Engineer: The target is globin CTT-I/CTT-IA, an oxygen-binding protein of the midge Chironomus thummi thummi. The site is a mostly helical patch with a nonpolar middle and charged edges.

The target sequence is: GPSGDQIAAAKASWNTVKNNQVDILYAVFKANPDIQTAFSQFAGKDLDSIKGTPDFSKHAGRVVGLFSEVMDLLGNDANTPTILAKAKDFGKSHKSRASPAQLDNFRKSLVVYLKGATKWDSAVESSWAPVLDFVFSTLKNEL

The starting minibinder, 91 residues long, is: QDFENLSPEELARALREAQQLLQQQGGDENFVYEVFDFFSEDDFEEVEQQLQQQGRQELARIIRIFRQLFRNFIRFSRRERREVFRLLRQQ

Predicted complex (target, then binder):
């Protein structure tokens, strides 16, 4: 798993953008129309027209909020069971609606967003990679 | 210690004590609320084994305590489970 230093660096990077929930979900949907389609209330709708709506903000908060909660729990093995419980809750609600490949694509789009929205150098990249490996493999294991 | 015959009050006290032990290890104060709705008994065992393999024996011991308390919890009715959570929140 990621080292304590890698976790601390990823958390610091995440803290600079974690409140940009709408922009993050927008970036993911723009790059991945199939992920947008998996949300029935957004399927087939023009992305720019829904971005400003309360429903989009609410779902961005749920999706990005889960990632933020897991990030907050990283760095102490005592939180491992809580992280697993959040992943199992995710799996219970998404098993019929999301695929591991979609999660991989979500991760890729998140990285593209982070590169454009945060200070991104090789040190930040080398810290984020193992953190993202851990978070997304944990979520994928429950699909 | 026999965890199989606890009342809701006794279970809530035992859970609070176990949660305090977990928090002394840096664990999340919401562990019971986050975990007990979503874990099976096998999930507790898997986490315990992972912690043992990582050399985290005190955490593994605490997780084993939670597994034993979970066995009692899942035998309760839905009303009794709500009572356990209510009692746990009051402290």

Analyst: Every structure and binding outcome here is a computer prediction, not a measurement.

Engineer: The first candidate swaps binder Asp28 to Ala, Asp43 to His and Arg56 to Val. Asp28 grazes target Asn79 and Thr82, while Asp43 and Arg56 form salt bridges with target Lys88 and Asp77, respectively. Is binding impaired?

Analyst: Yes, predicted binding is impaired, with no reliable pose. Losing both salt bridges is a plausible cause, though the swaps can't be judged separately.

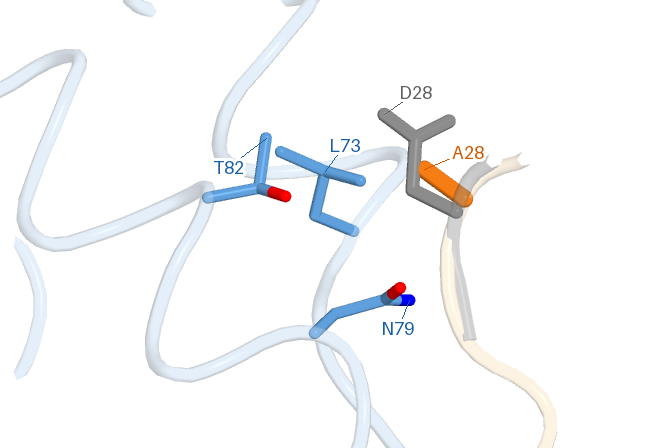
Binder Asp28 to Ala, with the old side chain gray, the new one orange, and target Leu73, Asn79 and Thr82 blue. In every panel, a dashed line is a polar contact in that particular model; the description keeps to bonds found in a majority of the models.

Engineer: Binder Gln25 brushes target Asn76 and Ala78, Phe39 rests against Pro81, Leu84, Ala85 and Lys88, and Asp43 pairs with Lys88. I'm curious whether Gln25 to Thr, Phe39 to Tyr and Asp43 to Trp leave the target bound more firmly.

Analyst: No, less firmly in the prediction, and the binder's placement is uncertain. A hydroxyl on a largely nonpolar patch could hurt, as could the lost charge.

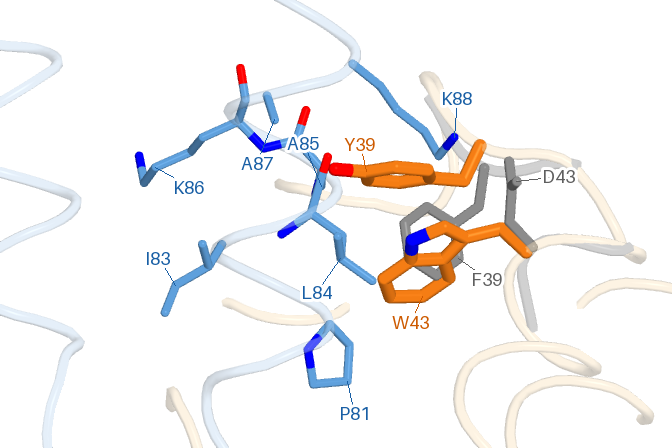
Binder Phe39 to Tyr and Asp43 to Trp, overlaid on the earlier pose, with target residues including Pro81, Leu84, Ala85 and Lys88.

Engineer: Binder Glu29 sits in a loop without lasting target contact. Can I order Glu29 to Pro without worrying about losing binding?

Analyst: Yes, predicted binding improves, so this becomes the parent sequence. Pro29 makes no lasting contact either, but binder Leu51 now meets target Pro81. Proline may stiffen the loop before helix 2.

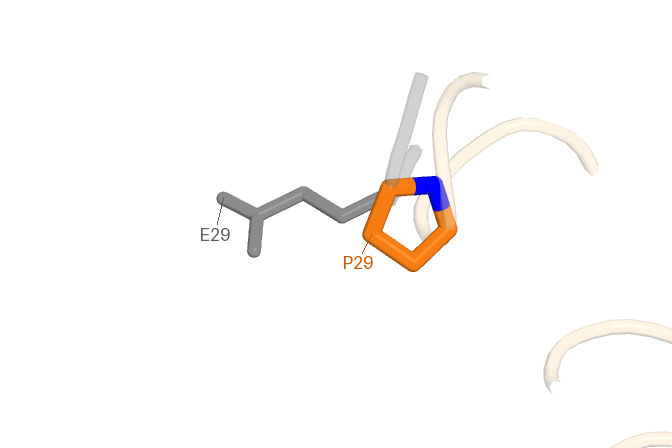
Binder Glu29 to Pro, with no target residue close enough to show.

Engineer: Binder Asp43, in helix 3, now lies against target Lys88 and pairs with Lys92. Quick question: does Asp43 to Ser improve binding?

Analyst: No, it's predicted to bind worse, without a dependable pose. Short, neutral serine probably can't replace an acid beside those lysines.

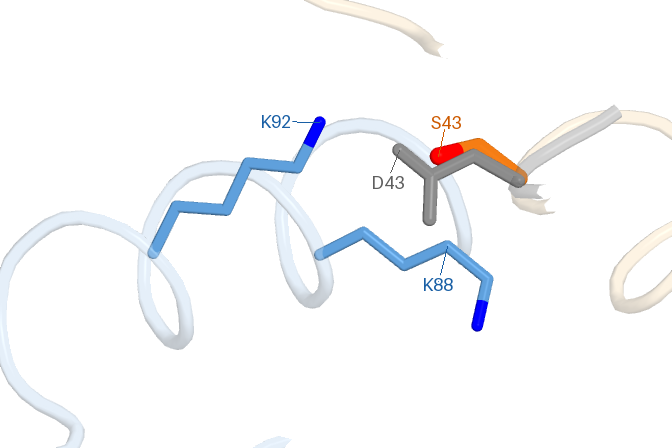
Binder Asp43 to Ser, with target Lys88 and Lys92.

Engineer: Binder Gln25 skims target Ala78, Arg56 pairs with Asp77, and Leu59 covers Ala78 and Pro81. Is binding impaired by Gln25 to Ile, Arg56 to Tyr and Leu59 to Tyr?

Analyst: Yes, severely in the prediction, and no clear pose emerges. The missing positive charge or crowding by two rings could be responsible, but neither is isolated.

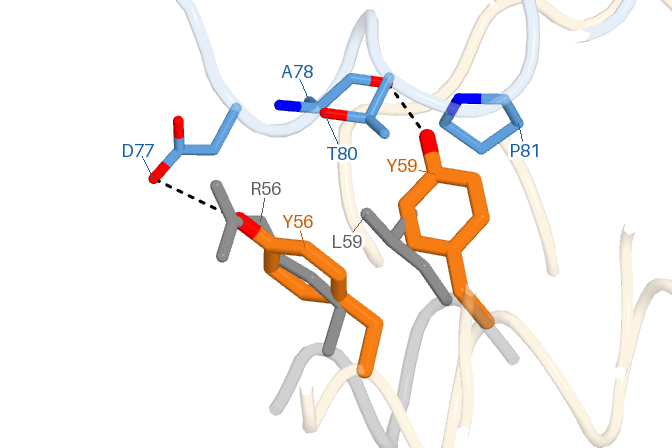
Binder Leu59 to Tyr and Arg56 to Tyr, with target Asp77, Ala78, Thr80 and Pro81.

Engineer: I'd appreciate your insight on Leu59 to Val alone, at that helix 4 contact with target Ala78 and Pro81. Is the target held more firmly?

Analyst: No, about as firmly by prediction, so the parent sequence stays. The shorter valine reaches only Ala78. Binder Asp43 and Glu46 lose their bridges to target Lys92 and Lys88, perhaps offset by gains such as binder Val35 meeting Pro81.

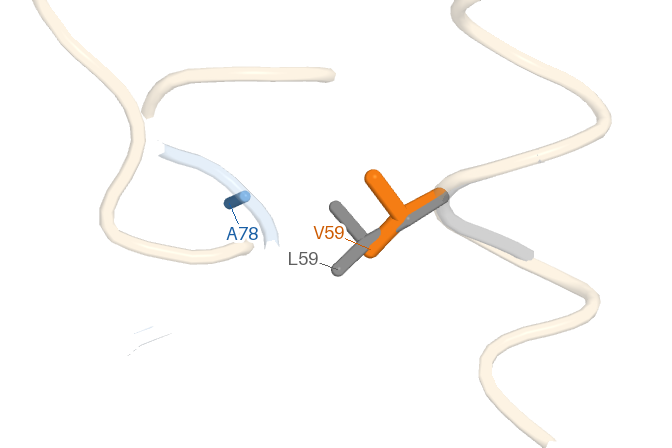
Binder Leu59 to Val beside target Ala78, with the old binder overlaid on the new pose.

Engineer: Back to binder Asp43, beside target Lys88 and bridged to Lys92. Can I safely order Asp43 to Leu?

Analyst: No, expected binding drops sharply, with no trustworthy pose. The previous candidate lost the Lys92 bridge harmlessly, so having an acid near the lysines may matter more than any particular pairing.

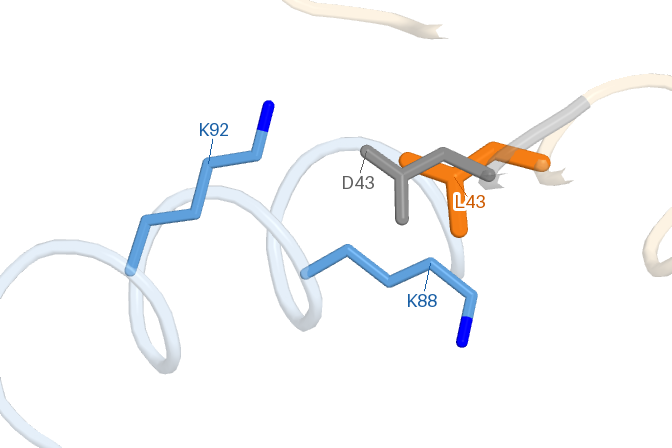
Binder Asp43 to Leu, with target Lys88 and Lys92.

Engineer: Binder Gln54, in helix 3, just reaches target Thr80. Does Gln54 to Val make it bind better?

Analyst: No, predicted binding stays about the same, and the swap isn't kept. Valine only grazes target Asp77. The pose shifts, trading the lysine bridges for packing by binder Val35 and Phe39, apparently an even exchange.

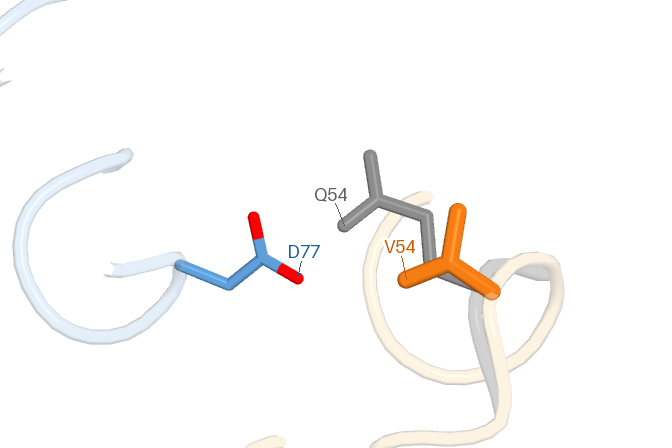
Binder Gln54 to Val beside target Asp77, with the old binder overlaid on the new pose.

Engineer: Binder Glu34, in helix 2, has only a glancing contact with target Thr82. Is binding impaired by Glu34 to Ile?

Analyst: Not at all; it's predicted to be enhanced, and Ile34 joins the parent sequence. It nestles against target Thr82, Ala85 and Lys86, whose carbon atoms likely suit a nonpolar partner. The pose shifts, losing the lysine bridges, while binder Asp28 gains contact with target Leu73 and a backbone hydrogen bond to Asn79.

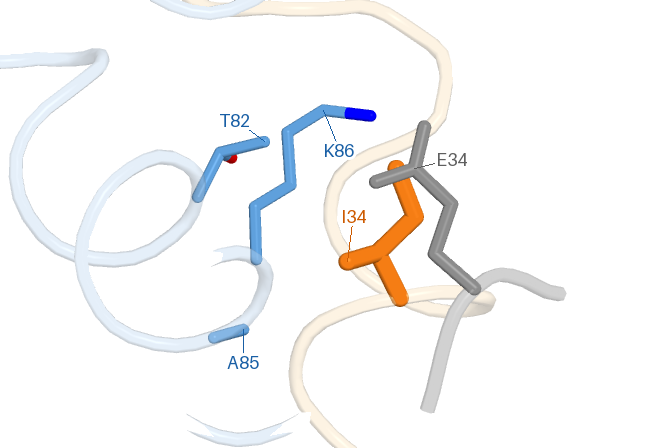
Binder Glu34 to Ile, with target Thr82, Ala85 and Lys86.

Engineer: Binder Gln50, in helix 3, has no consistent target partner. I'm curious whether Gln50 to Leu gives a firmer hold.

Analyst: No, the computed hold is weaker. Leucine scarcely reaches target Leu84, and despite gains elsewhere, binder Ile34 loses Lys86 and Asp28 loses Leu73. It may draw the binder away from better contacts.

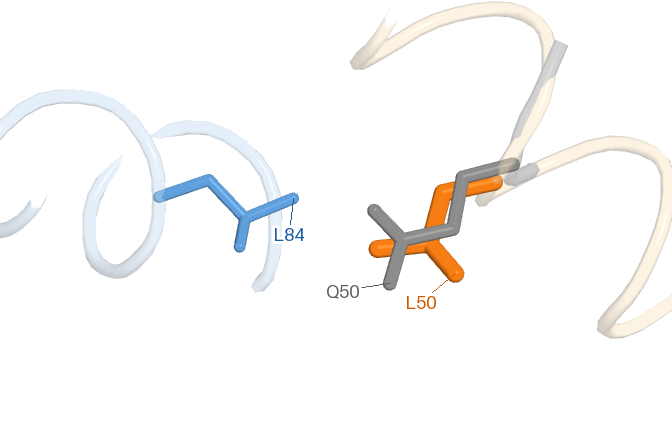
Binder Gln50 to Leu beside target Leu84, with the old binder overlaid on the new pose.

Engineer: Binder Val35, in helix 2, leans on target Pro81. Can I order Val35 to Ala without losing binding?

Analyst: Yes, binding is expected to improve, and Ala35 is carried forward. It only brushes target Ala85, but binder Phe31 gains Ala85, Asp43 gains Lys88 and Val47 gains Leu84, while some other contacts go. A smaller side chain probably lets its neighbors settle better.

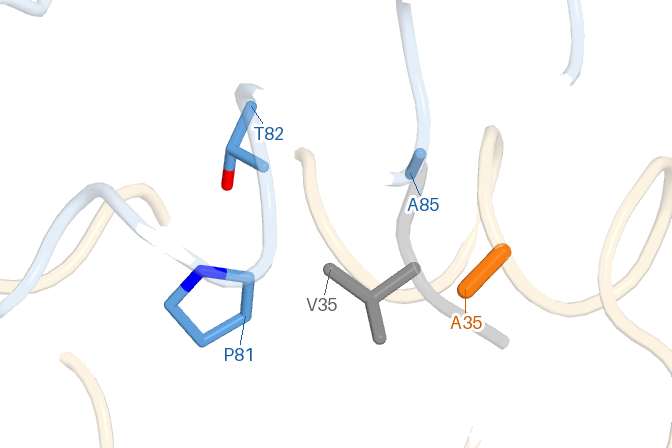
Binder Val35 to Ala, with target Pro81, Thr82 and Ala85.

Engineer: Binder Val47, in helix 3, touches target Pro81 and Leu84. Quick question: does Val47 to Ala bind better?

Analyst: No, modelled binding is about the same, so Val47 stays. Alanine keeps only Pro81, and binder Arg56 loses its salt bridge. New contacts from binder Gln50 and Gln54 to target Thr80 may compensate.

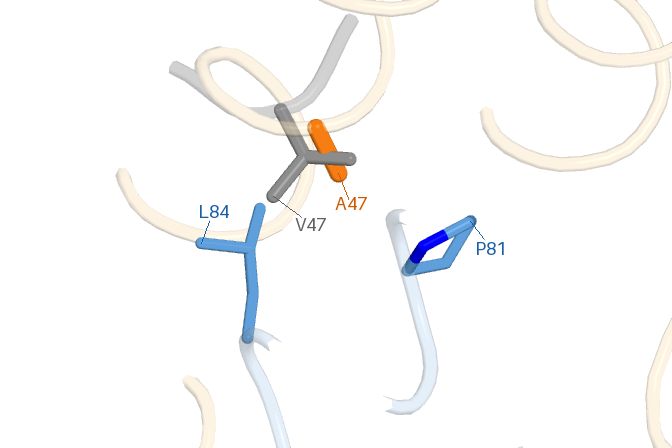
Binder Val47 to Ala, with target Pro81 and Leu84.

Engineer: Arg56, in a binder loop, forms a salt bridge with target Asp77. Is binding impaired by Arg56 to Lys?

Analyst: No, it's preserved in the prediction, and the parent sequence is unchanged. Lysine makes the same bridge, suggesting either positive side chain serves.

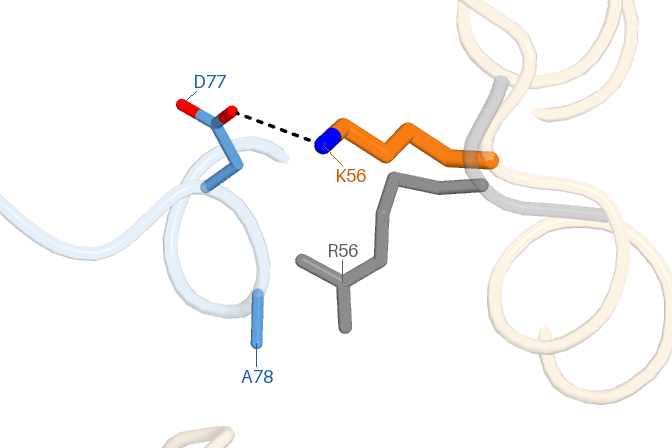
Binder Arg56 to Lys, with target Asp77 and Ala78.

Engineer: Binder Phe38, in helix 2, lies across target Lys88, Asp89 and Lys92. I'd like your view on whether Phe38 to His holds the target more firmly.

Analyst: No, less firmly, as modelled. Histidine hydrogen-bonds to Asp89 but leaves both lysines. That exposed bond probably doesn't repay the lost nonpolar packing.

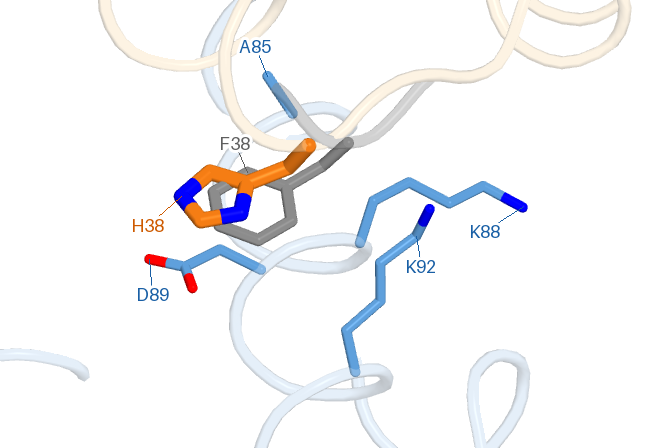
Binder Phe38 to His, with target Ala85, Lys88, Asp89 and Lys92.

Engineer: Binder Phe38 still spans those three residues, Arg56 pairs with target Asp77, and Leu87, in binder helix 5, has no regular target contact. Can I order Phe38 to Val, Arg56 to Lys and Leu87 to Gln without worry?

Analyst: Yes, predicted binding improves, and all three enter the parent sequence. Val38 keeps Lys88 and Asp89, Lys56 keeps the bridge, and Gln87 stays off the interface. Binder Asp37 ends up near the like-charged target Asp89. These contacts don't explain the gain, and no single swap can take credit.

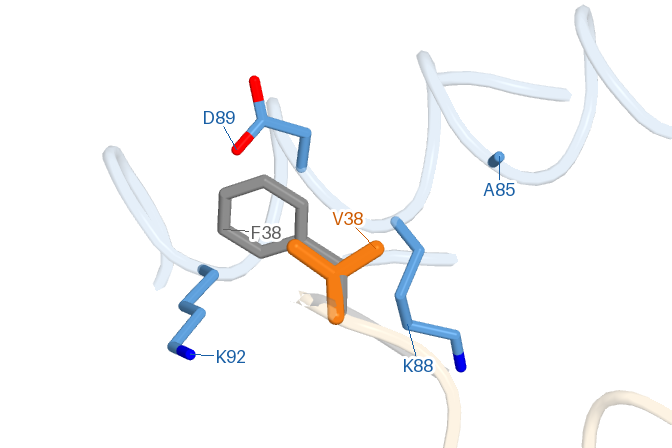
Binder Phe38 to Val, with target Ala85, Lys88, Asp89 and Lys92.

Engineer: Binder loop residues Gly26 and Asp28 make backbone hydrogen bonds to target Asn76 and Asn79. Asp28 also touches Leu73 and Thr82, and binder Asp43 pairs with Lys88. Do Gly26 to Gln, Asp28 to Leu and Asp43 to Tyr improve binding?

Analyst: No, predicted binding is far worse, with no credible pose. Removing Asp43 has hurt before, and the other swaps may distort the loop, but their shares are unknown.

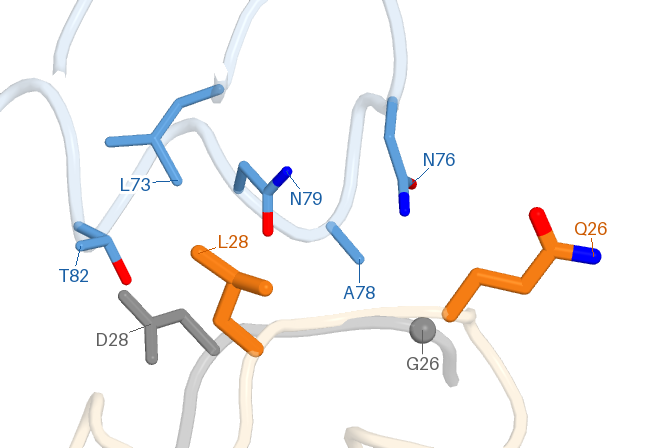
Binder Asp28 to Leu and Gly26 to Gln, with target Leu73, Asn76, Ala78, Asn79 and Thr82.

Engineer: Which design comes out best?

Analyst: The one combining Glu29 to Pro, Glu34 to Ile, Val35 to Ala, Phe38 to Val, Arg56 to Lys and Leu87 to Gln. It's predicted to bind far better than the start, with a confidently modelled interface.

Its sequence is: QDFENLSPEELARALREAQQLLQQQGGDPNFVYIAFDVFSEDDFEEVEQQLQQQGKQELARIIRIFRQLFRNFIRFSRRERREVFRQLRQQ

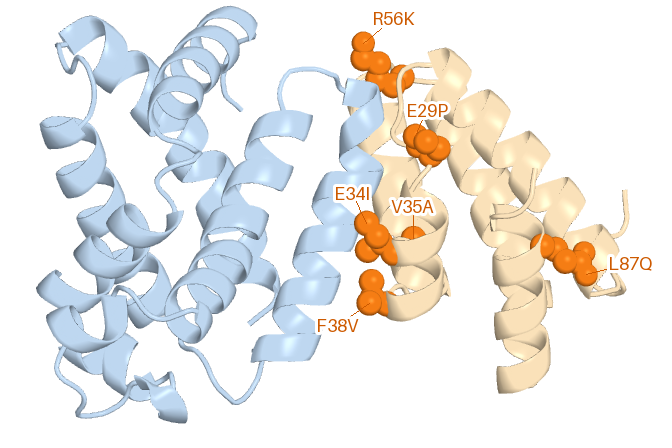
The whole final complex, with the target pale blue, the binder pale orange, and side chains that differ from the start as orange spheres.

Engineer: So what does this target want from a binder?

Analyst: The predictions favor a nonpolar face over target Ala78, Pro81, Leu84 and Ala85, supplied by binder Phe31, Ile34, Phe39, Val47, Leu59 and Ile63. They prefer a small side chain at binder position 35 and a nonpolar one at 38, and tolerate smaller ones at 47 and 59.

At the edges, they favor complementary charges: binder Asp43 near target Lys88, and lysine or arginine at 56 facing target Asp77. They also favor proline at binder position 29, beside the loop stretch where Gly26 and Asp28 hydrogen-bond to the target's asparagines.

They argue most clearly against replacing binder Asp43, and also against histidine at 38 and leucine at 50. Tyrosines at 56 and 59 and swaps at 26 and 28 are suspect too, though they appear only alongside other changes.